Shaping a minibinder against MraZ

The target is the transcriptional regulator MraZ from Mycoplasmopsis pulmonis.

Target sequence: MALYGNFERSLDPKNRLSLPAKFKTELGSNFYLSVLLDGVVEIRNSEEFENEAHKFKTMNVLDKNARDFARLFFQRTVEVEADKQGRFVLPKHILEKASIQKDVVLVGMGDKVELWSKAKYDSFQDSIDDEKIENIAFKLKESGVEF

Starting binder, 94 residues: SSEEEKLQAMFQEIANSLAENKAYEKAKTGEELFEIFKQFAKEKGYELKPPEEMTEEEKDIFALVLLNYLPVSKSYMLYKFFLEHEELERRRRQ

In silico complex, binder last:
């Protein structure tokens, strides 16, 4: 799956978002929204959702921490259906956890789309420059990640 | 614990049987899927509790076991059914 690009959108009065054409084809009509740790919504088609949930197949069912995390994951995941125009409804609990009021940025990440509030996305971008990116790359190289 | 291990083993046996027969493909809702599980459990000599009698721990073990035998979409479907049932029970008590 090749989801790339940044697209700004606004919720309509019914809390719907339009998918960019690039994302509409790759996500299809039914896809999954998750919001777990950082308040960024992750959008995956069924295949990529299957791949992400694969992590739970290796968890020890008898480990309560693993069970608690799985319950949280499923509680914070919702399957949505886009209409023929590629619009889908963002449920209220997703909007609340992601601090989304109206303006958003859709970010293609290869295997998923991230959905950010515009305010949060702009703050993140304002905090990043080439020097900081080089520092992040250096730290990742120290942990064994190659570029 | 020994009780959790027995639950895991029971759910694995039922899920494996259902996966071999692909009977889960007929279910269009979590409720329908749960009823199919109850049928297969009975055939294996087990009596599955109704959702209102299952603890959150039992439901979580059940859902996690299913991920190894069924497509994630079906396991998700059953888990959402359990969560919806829990929400309905909570509202009835208030």
């Amino acid at each position: 799956m090749a989801l790339y690009g940044n697209f700004e959108r606004s919720l309509d009065p019914k809390n719907r978002l339009s998918l960019p054409a690039k994302f509409k084809t790759e996500l299809g009509s039914n896809f999954y929204l998750s919001v777990l740790l950082d308040g960024v919504v992750e959008i995956r088609n069924s295949e990529e959702f299957e791949n992400e949930a694969h992590k739970f197949k290796t968890m020890n069912v008898l480990d309560k921490n693993a069970r608690d995390f799985a319950r949280l994951f499923f509680q914070r995941t919702v399957e949505v259906e886009a209409d023929k125009q590629g619009r889908f409804v963002l449920p209220k609990h997703i909007l609340e956890k992601a601090s989304i009021q109206k303006d958003v940025v859709l970010v293609g990440m290869g295997d998923k789309v991230e959905l950010w509030s515009k305010a949060k996305y702009d703050s993140f971008q304002d905090s990043i420059d080439d020097e900081k990116i080089e520092n992040i790359a250096f730290k990742l190289k120290e942990s064994g990640v190659e570029f | 614990s020994s009780e959790e291990e027995k639950l895991q083993a029971m759910f694995q046996e039922i899920a494996n049987s259902l996966a071999e027969n692909k009977a889960y493909e007929k279910a269009k809702t979590g409720e329908e899927l749960f009823e199919i599980f109850k049928q297969f459990a009975k055939e294996k000599g087990y009596e599955l509790k109704p959702p209102e009698e299952m603890t959150e721990e039992e439901k979580d073990i059940f859902a996690l076991v299913l991920l190894n035998y069924l497509p994630v979409s079906k396991s998700y479907m059953l888990y959402k059914f359990f969560l919806e049932h829990e929400e309905l029970e909570r509202r009835r008590r208030q």

All structures and outcomes here are computed predictions about the interface, not measurements.

The binder sits mainly on its third and fourth helices. The third lies against target Val61, Arg67 and Arg71, while the fourth runs from target Phe49 and Phe74 to a strand bearing Thr77 and Glu79. Each variant is built on the best design so far, the baseline.

The first variant puts glutamate in place of binder Asp60, which lies against target Arg67, forms a salt bridge with Arg71 and sits near the like-charged Asp68. The binder is predicted to hold the target far more loosely than the baseline does. No reliable bound arrangement emerges. Since the charge is unchanged, the extra length may be the problem.

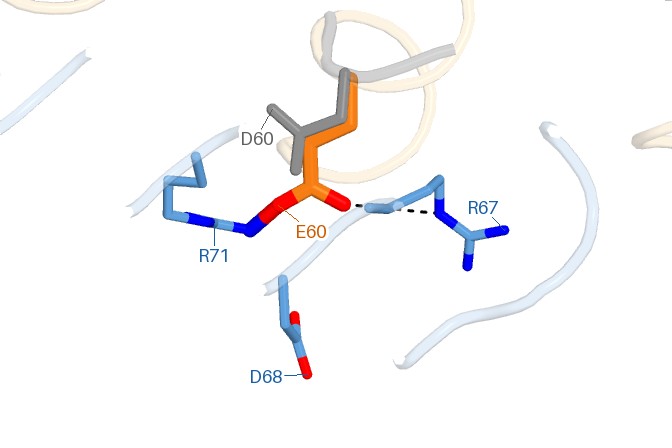
Glutamate in place of Asp60 near target Arg67, Asp68 and Arg71, with the old side chain gray, the new one orange and the target's residues blue. The close-ups each come from a single predicted structure, whose polar contacts are dashed; some don't hold up in repeat predictions, and the text doesn't count them.

Next comes glutamate in place of binder Tyr79, whose ring rests against target Arg71 and Phe74. Predicted binding is greatly diminished. Glutamate reaches only Phe74, and a small charged group is probably a poor substitute for a ring beside arginine and phenylalanine.

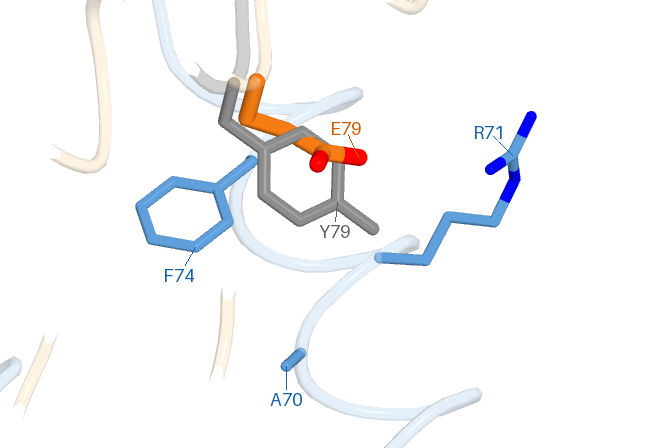
Glutamate in place of Tyr79, with target Ala70, Arg71 and Phe74.

Now take methionine in place of binder Leu64, which touches target Val61, Arg67 and Ala70, and glutamine in place of binder Glu86, which pairs with target Arg71. This binder roughly matches the baseline in predicted binding. Methionine trades Ala70 for target Met59 and Ala66, while glutamine has no lasting contact. The lost salt bridge seems dispensable, unless methionine compensates. Neither change is kept.

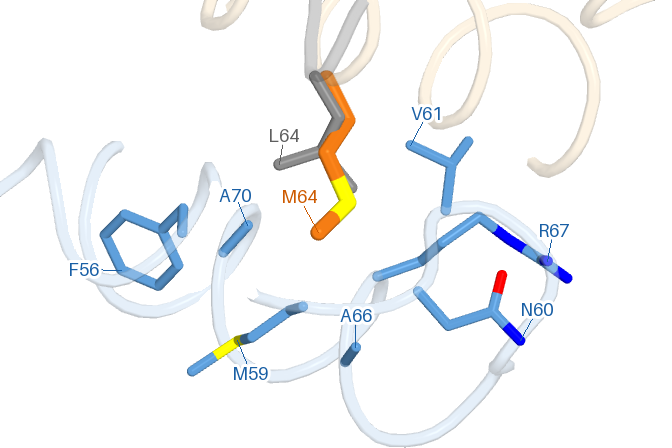
Methionine in place of Leu64, with target Phe56, Met59, Val61, Arg67 and their neighbors.

With glutamate in place of binder Leu83, which leans on target Gln75, the binder is expected to hold on more tightly than the baseline does. Glutamate only grazes Gln75, but binder Glu56 gains a salt bridge to target Arg71, and binder Gln8 reaches target Leu62. An acid may suit this polar edge near Arg71 better than leucine. This variant becomes the baseline.

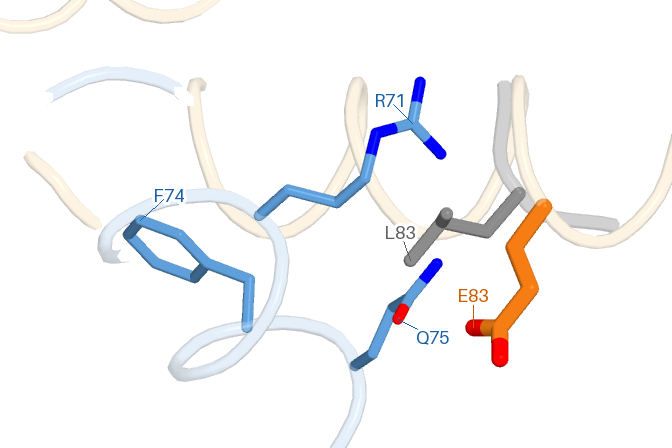
Glutamate in place of Leu83, with target Arg71, Phe74 and Gln75.

The next variant has valine in place of binder Leu67, lysine in place of Asn68 and methionine in place of Leu78. Leu67 touches target Phe56 and Phe74, Asn68 touches target Lys57, and Leu78 has no lasting contact. Modelled binding is enhanced. Valine keeps both phenylalanines and adds a hydrogen bond from its backbone to Lys57. Lysine also reaches target Val61 and bonds to the backbone of target Met59, while methionine stays out of the interface. A closer fit along this target loop may explain the gain, though no change is tested alone. All three are carried forward.

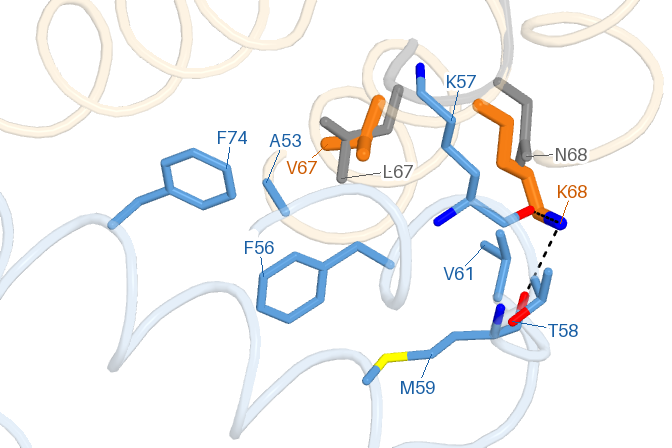
Valine in place of Leu67 and lysine in place of Asn68, with target Phe56, Lys57, Met59, Val61 and Phe74.

Consider isoleucine in place of binder Glu5, which grazes target Leu62, and lysine in place of binder Tyr76. The tyrosine spans target Tyr32, Phe74, Thr77, Val78 and Glu79, hydrogen bonding to the Glu79 backbone. In the prediction, this binder underperforms the baseline. Isoleucine still only grazes Leu62. Lysine keeps just Phe74 and Thr77, bonding to the latter's backbone, and binder Lys80 loses its bonds to the target backbone. The missing ring is the likelier cause.

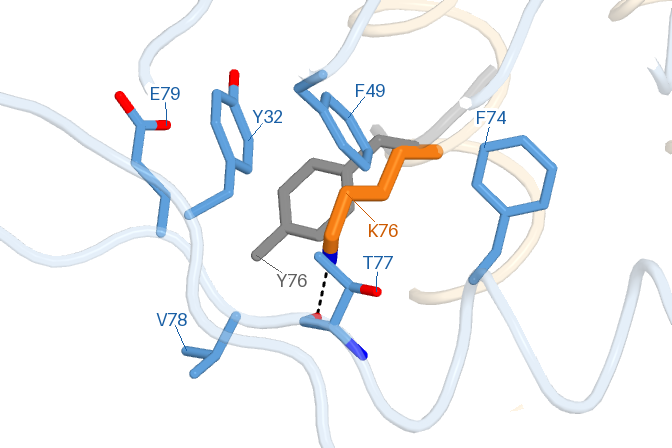
Lysine in place of Tyr76, with target Tyr32, Phe49, Phe74 and Thr77 through Glu79.

Another variant places methionine at binder Tyr79, now against target Ala70, Arg71 and Phe74, and valine at binder Glu86, a partner of target Arg71. The modelled hold is far looser than the baseline's. Methionine retains only Phe74, and valine makes no lasting contact. Since losing the Glu86 bridge was tolerated earlier, suspicion falls on position 79, where hydrophobicity alone seems insufficient.

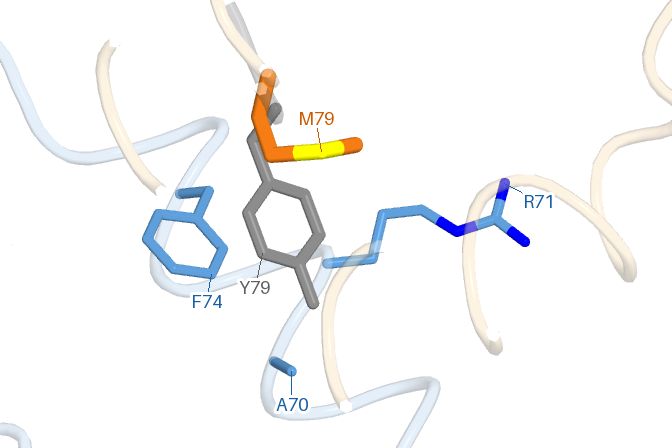
Methionine in place of Tyr79, with target Ala70, Arg71 and Phe74.

Next are aspartate in place of binder Glu5, phenylalanine in place of Ile61 and lysine in place of Pro71. Glu5 and Pro71 skim target Leu62 and Glu50 respectively, while Ile61 rests on target Val61 and Arg67. Computed binding falls sharply. Aspartate still skims Leu62, phenylalanine adds contact with it, and lysine lies against Glu50, although binder Lys68 loses target Val61. These contacts do not explain so large a loss.

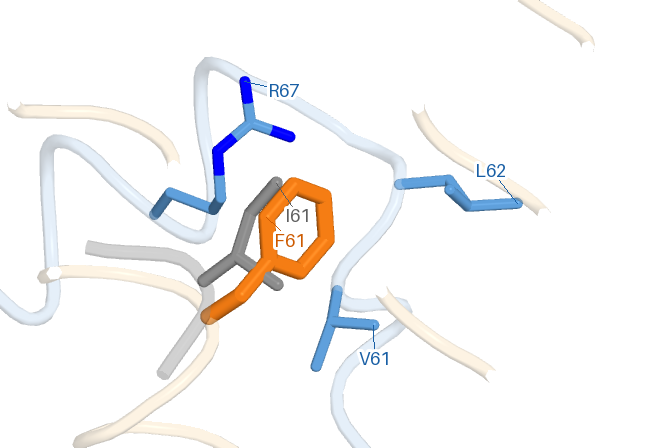
Phenylalanine in place of Ile61, with target Val61, Leu62 and Arg67.

Now put tryptophan in place of both binder Ser73 and Tyr76, and histidine in place of Glu83. The serine brushes target Tyr32 and Glu50, the tyrosine spans target Phe74 and the strand, and the glutamate grazes target Gln75. This binder is predicted to fall far short of the baseline. The complex has no dependable arrangement, perhaps because two bulky rings crowd the site, but the changes cannot be separated.

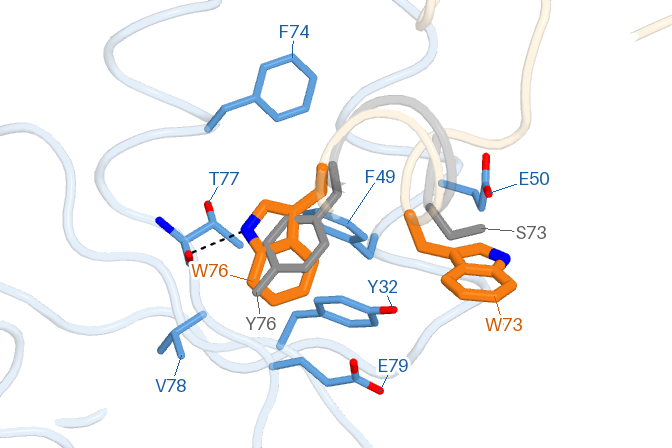
Tryptophans in place of Ser73 and Tyr76, with target Tyr32, Phe49, Glu50, Phe74 and Thr77 through Glu79.

The following variant has aspartate in place of binder Glu57, which pairs with target Arg67, and alanine in place of binder Val72, which touches target Phe49, Glu50, Ala53 and Phe74. Its predicted hold is tighter than the baseline's. Aspartate bridges to both target Lys64 and Arg67. Alanine keeps Phe49 and the backbone hydrogen bond to Glu50, while binder Ser75 and Glu83 settle against target Phe74 and Gln75. Better charge pairing, a reseated helix or both could be responsible. Both changes join the baseline.

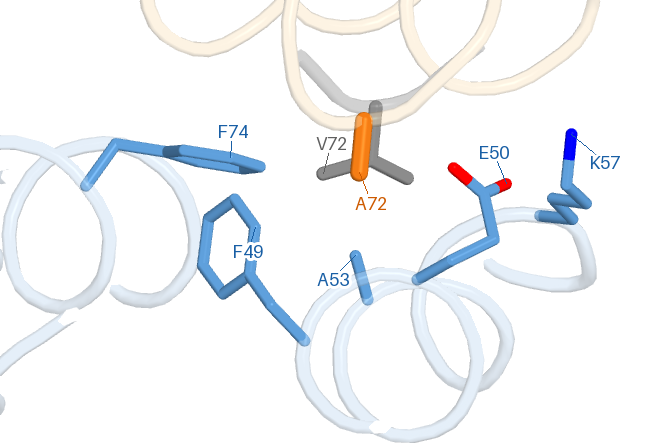
Alanine in place of Val72, with target Phe49, Glu50, Ala53, Lys57 and Phe74.

Take glutamate in place of binder Leu70, histidine in place of Tyr76 and glutamine in place of Lys80. Leu70 has no lasting contact, Tyr76 stretches from target Phe49 to the strand, and Lys80 bonds to the backbone of target Gln75 and Thr77. Predicted binding is much diminished. Glutamate merely brushes target Lys57, histidine loses target Tyr32, Val78 and Glu79, and glutamine loses the backbone bonds. The fourth helix's grip probably suffers at both 76 and 80.

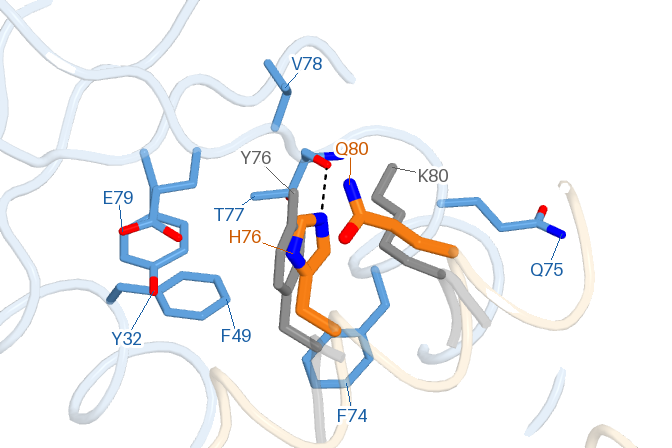
Histidine in place of Tyr76 and glutamine in place of Lys80, with target Tyr32, Phe49, Phe74, Gln75 and Thr77 through Glu79.

Another combination is leucine in place of binder Glu4, phenylalanine in place of Ser73 and asparagine in place of Tyr76. Glu4 pairs with target Arg67, Ser73 skims target Tyr32, Phe49 and Glu50, and Tyr76 covers the aromatic patch and strand. The computed result is weaker binding than the baseline's. Leucine forfeits the salt bridge, phenylalanine still only skims its neighbors, and asparagine touches just target Phe74. Reduced coverage at 76 plausibly contributes again.

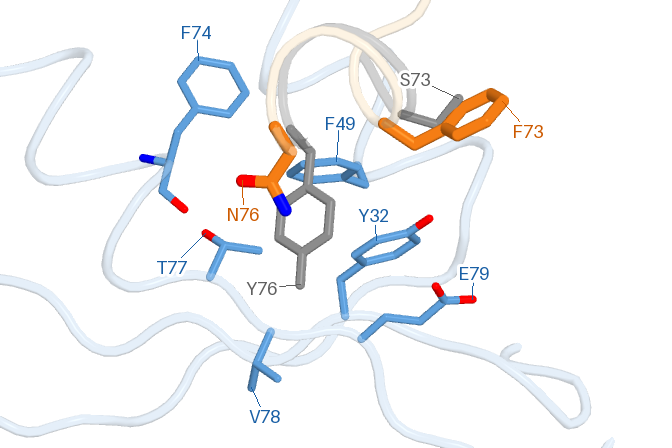
Asparagine in place of Tyr76 and phenylalanine in place of Ser73, with target Tyr32, Phe49, Phe74 and Thr77 through Glu79.

With alanine in place of binder Leu64, which rests on target Val61 and Arg67, the binder is expected to hold about as tightly as the baseline. Alanine keeps both contacts and adds target Met59, suggesting that bulk is unnecessary here. The baseline stays unchanged.

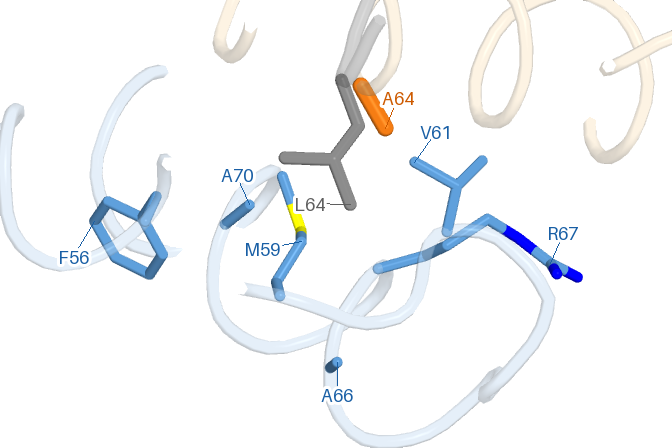
Alanine in place of Leu64, with target Phe56, Met59, Val61, Ala66, Arg67 and Ala70.

Now consider phenylalanine in place of binder Asp60, glycine in place of Leu64 and asparagine in place of Tyr79. Asp60 pairs with target Arg71, Leu64 touches target Val61 and Arg67, and Tyr79 covers target Ala70, Arg71 and Phe74. Modelled binding drops steeply. Phenylalanine lies against both arginines without a salt bridge, glycine hardly reaches the target, and asparagine keeps only Phe74. Any could contribute, and glycine may also loosen the helix.

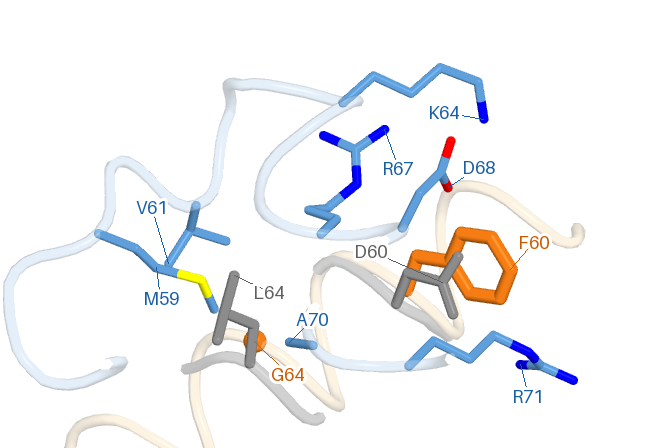
Phenylalanine in place of Asp60 and glycine in place of Leu64, with target residues including Val61, Arg67, Asp68 and Arg71.

With aspartate in place of binder Glu56, a salt bridge partner of target Arg71, the binder about matches the baseline in predicted binding. The shorter acid only grazes Arg71, so this bridge appears to matter little. The change is not kept.

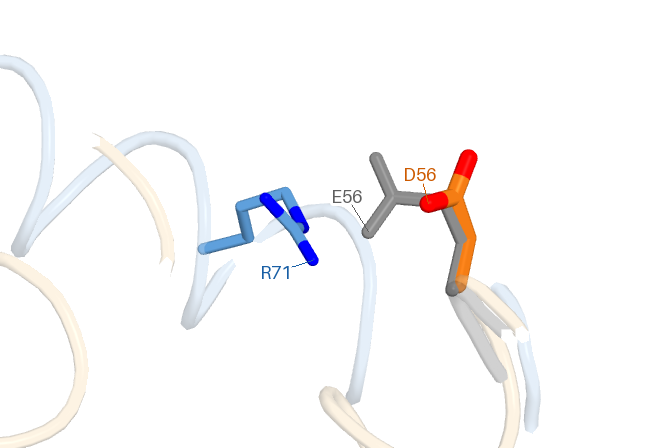
Aspartate in place of Glu56, with target Arg71.

The best design overall carries Asp57, Val67, Lys68, Ala72, Met78 and Glu83. It is predicted to bind far better than the start, with a confidently modelled interface.

Final sequence: SSEEEKLQAMFQEIANSLAENKAYEKAKTGEELFEIFKQFAKEKGYELKPPEEMTEDEKDIFALVLVKYLPASKSYMMYKFFEEHEELERRRRQ

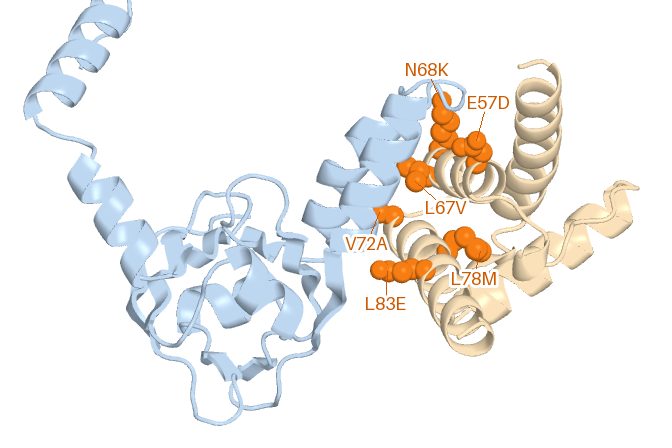
The final complex, with the target pale blue, the binder pale orange and side chains that differ from the start as orange spheres.

For this target, the predictions favor acids facing its Lys64, Arg67 and Arg71, particularly aspartate at binder position 60, where even glutamate does poorly. They favor tyrosine at binder 79, against target Arg71 and Phe74, and at 76, across the aromatic patch and strand, though 76 is only changed alongside other positions. Glutamate beats leucine at 83.

With less certainty, they favor aspartate at binder 57, small nonpolar residues at 67 and 72, and lysines at 68 and 80 that reach the target backbone. Binder 64 accepts alanine or methionine, and the salt bridges from 56 and 86 look optional. The predictions argue against replacing either tyrosine, lengthening Asp60 or crowding the fourth helix with tryptophans.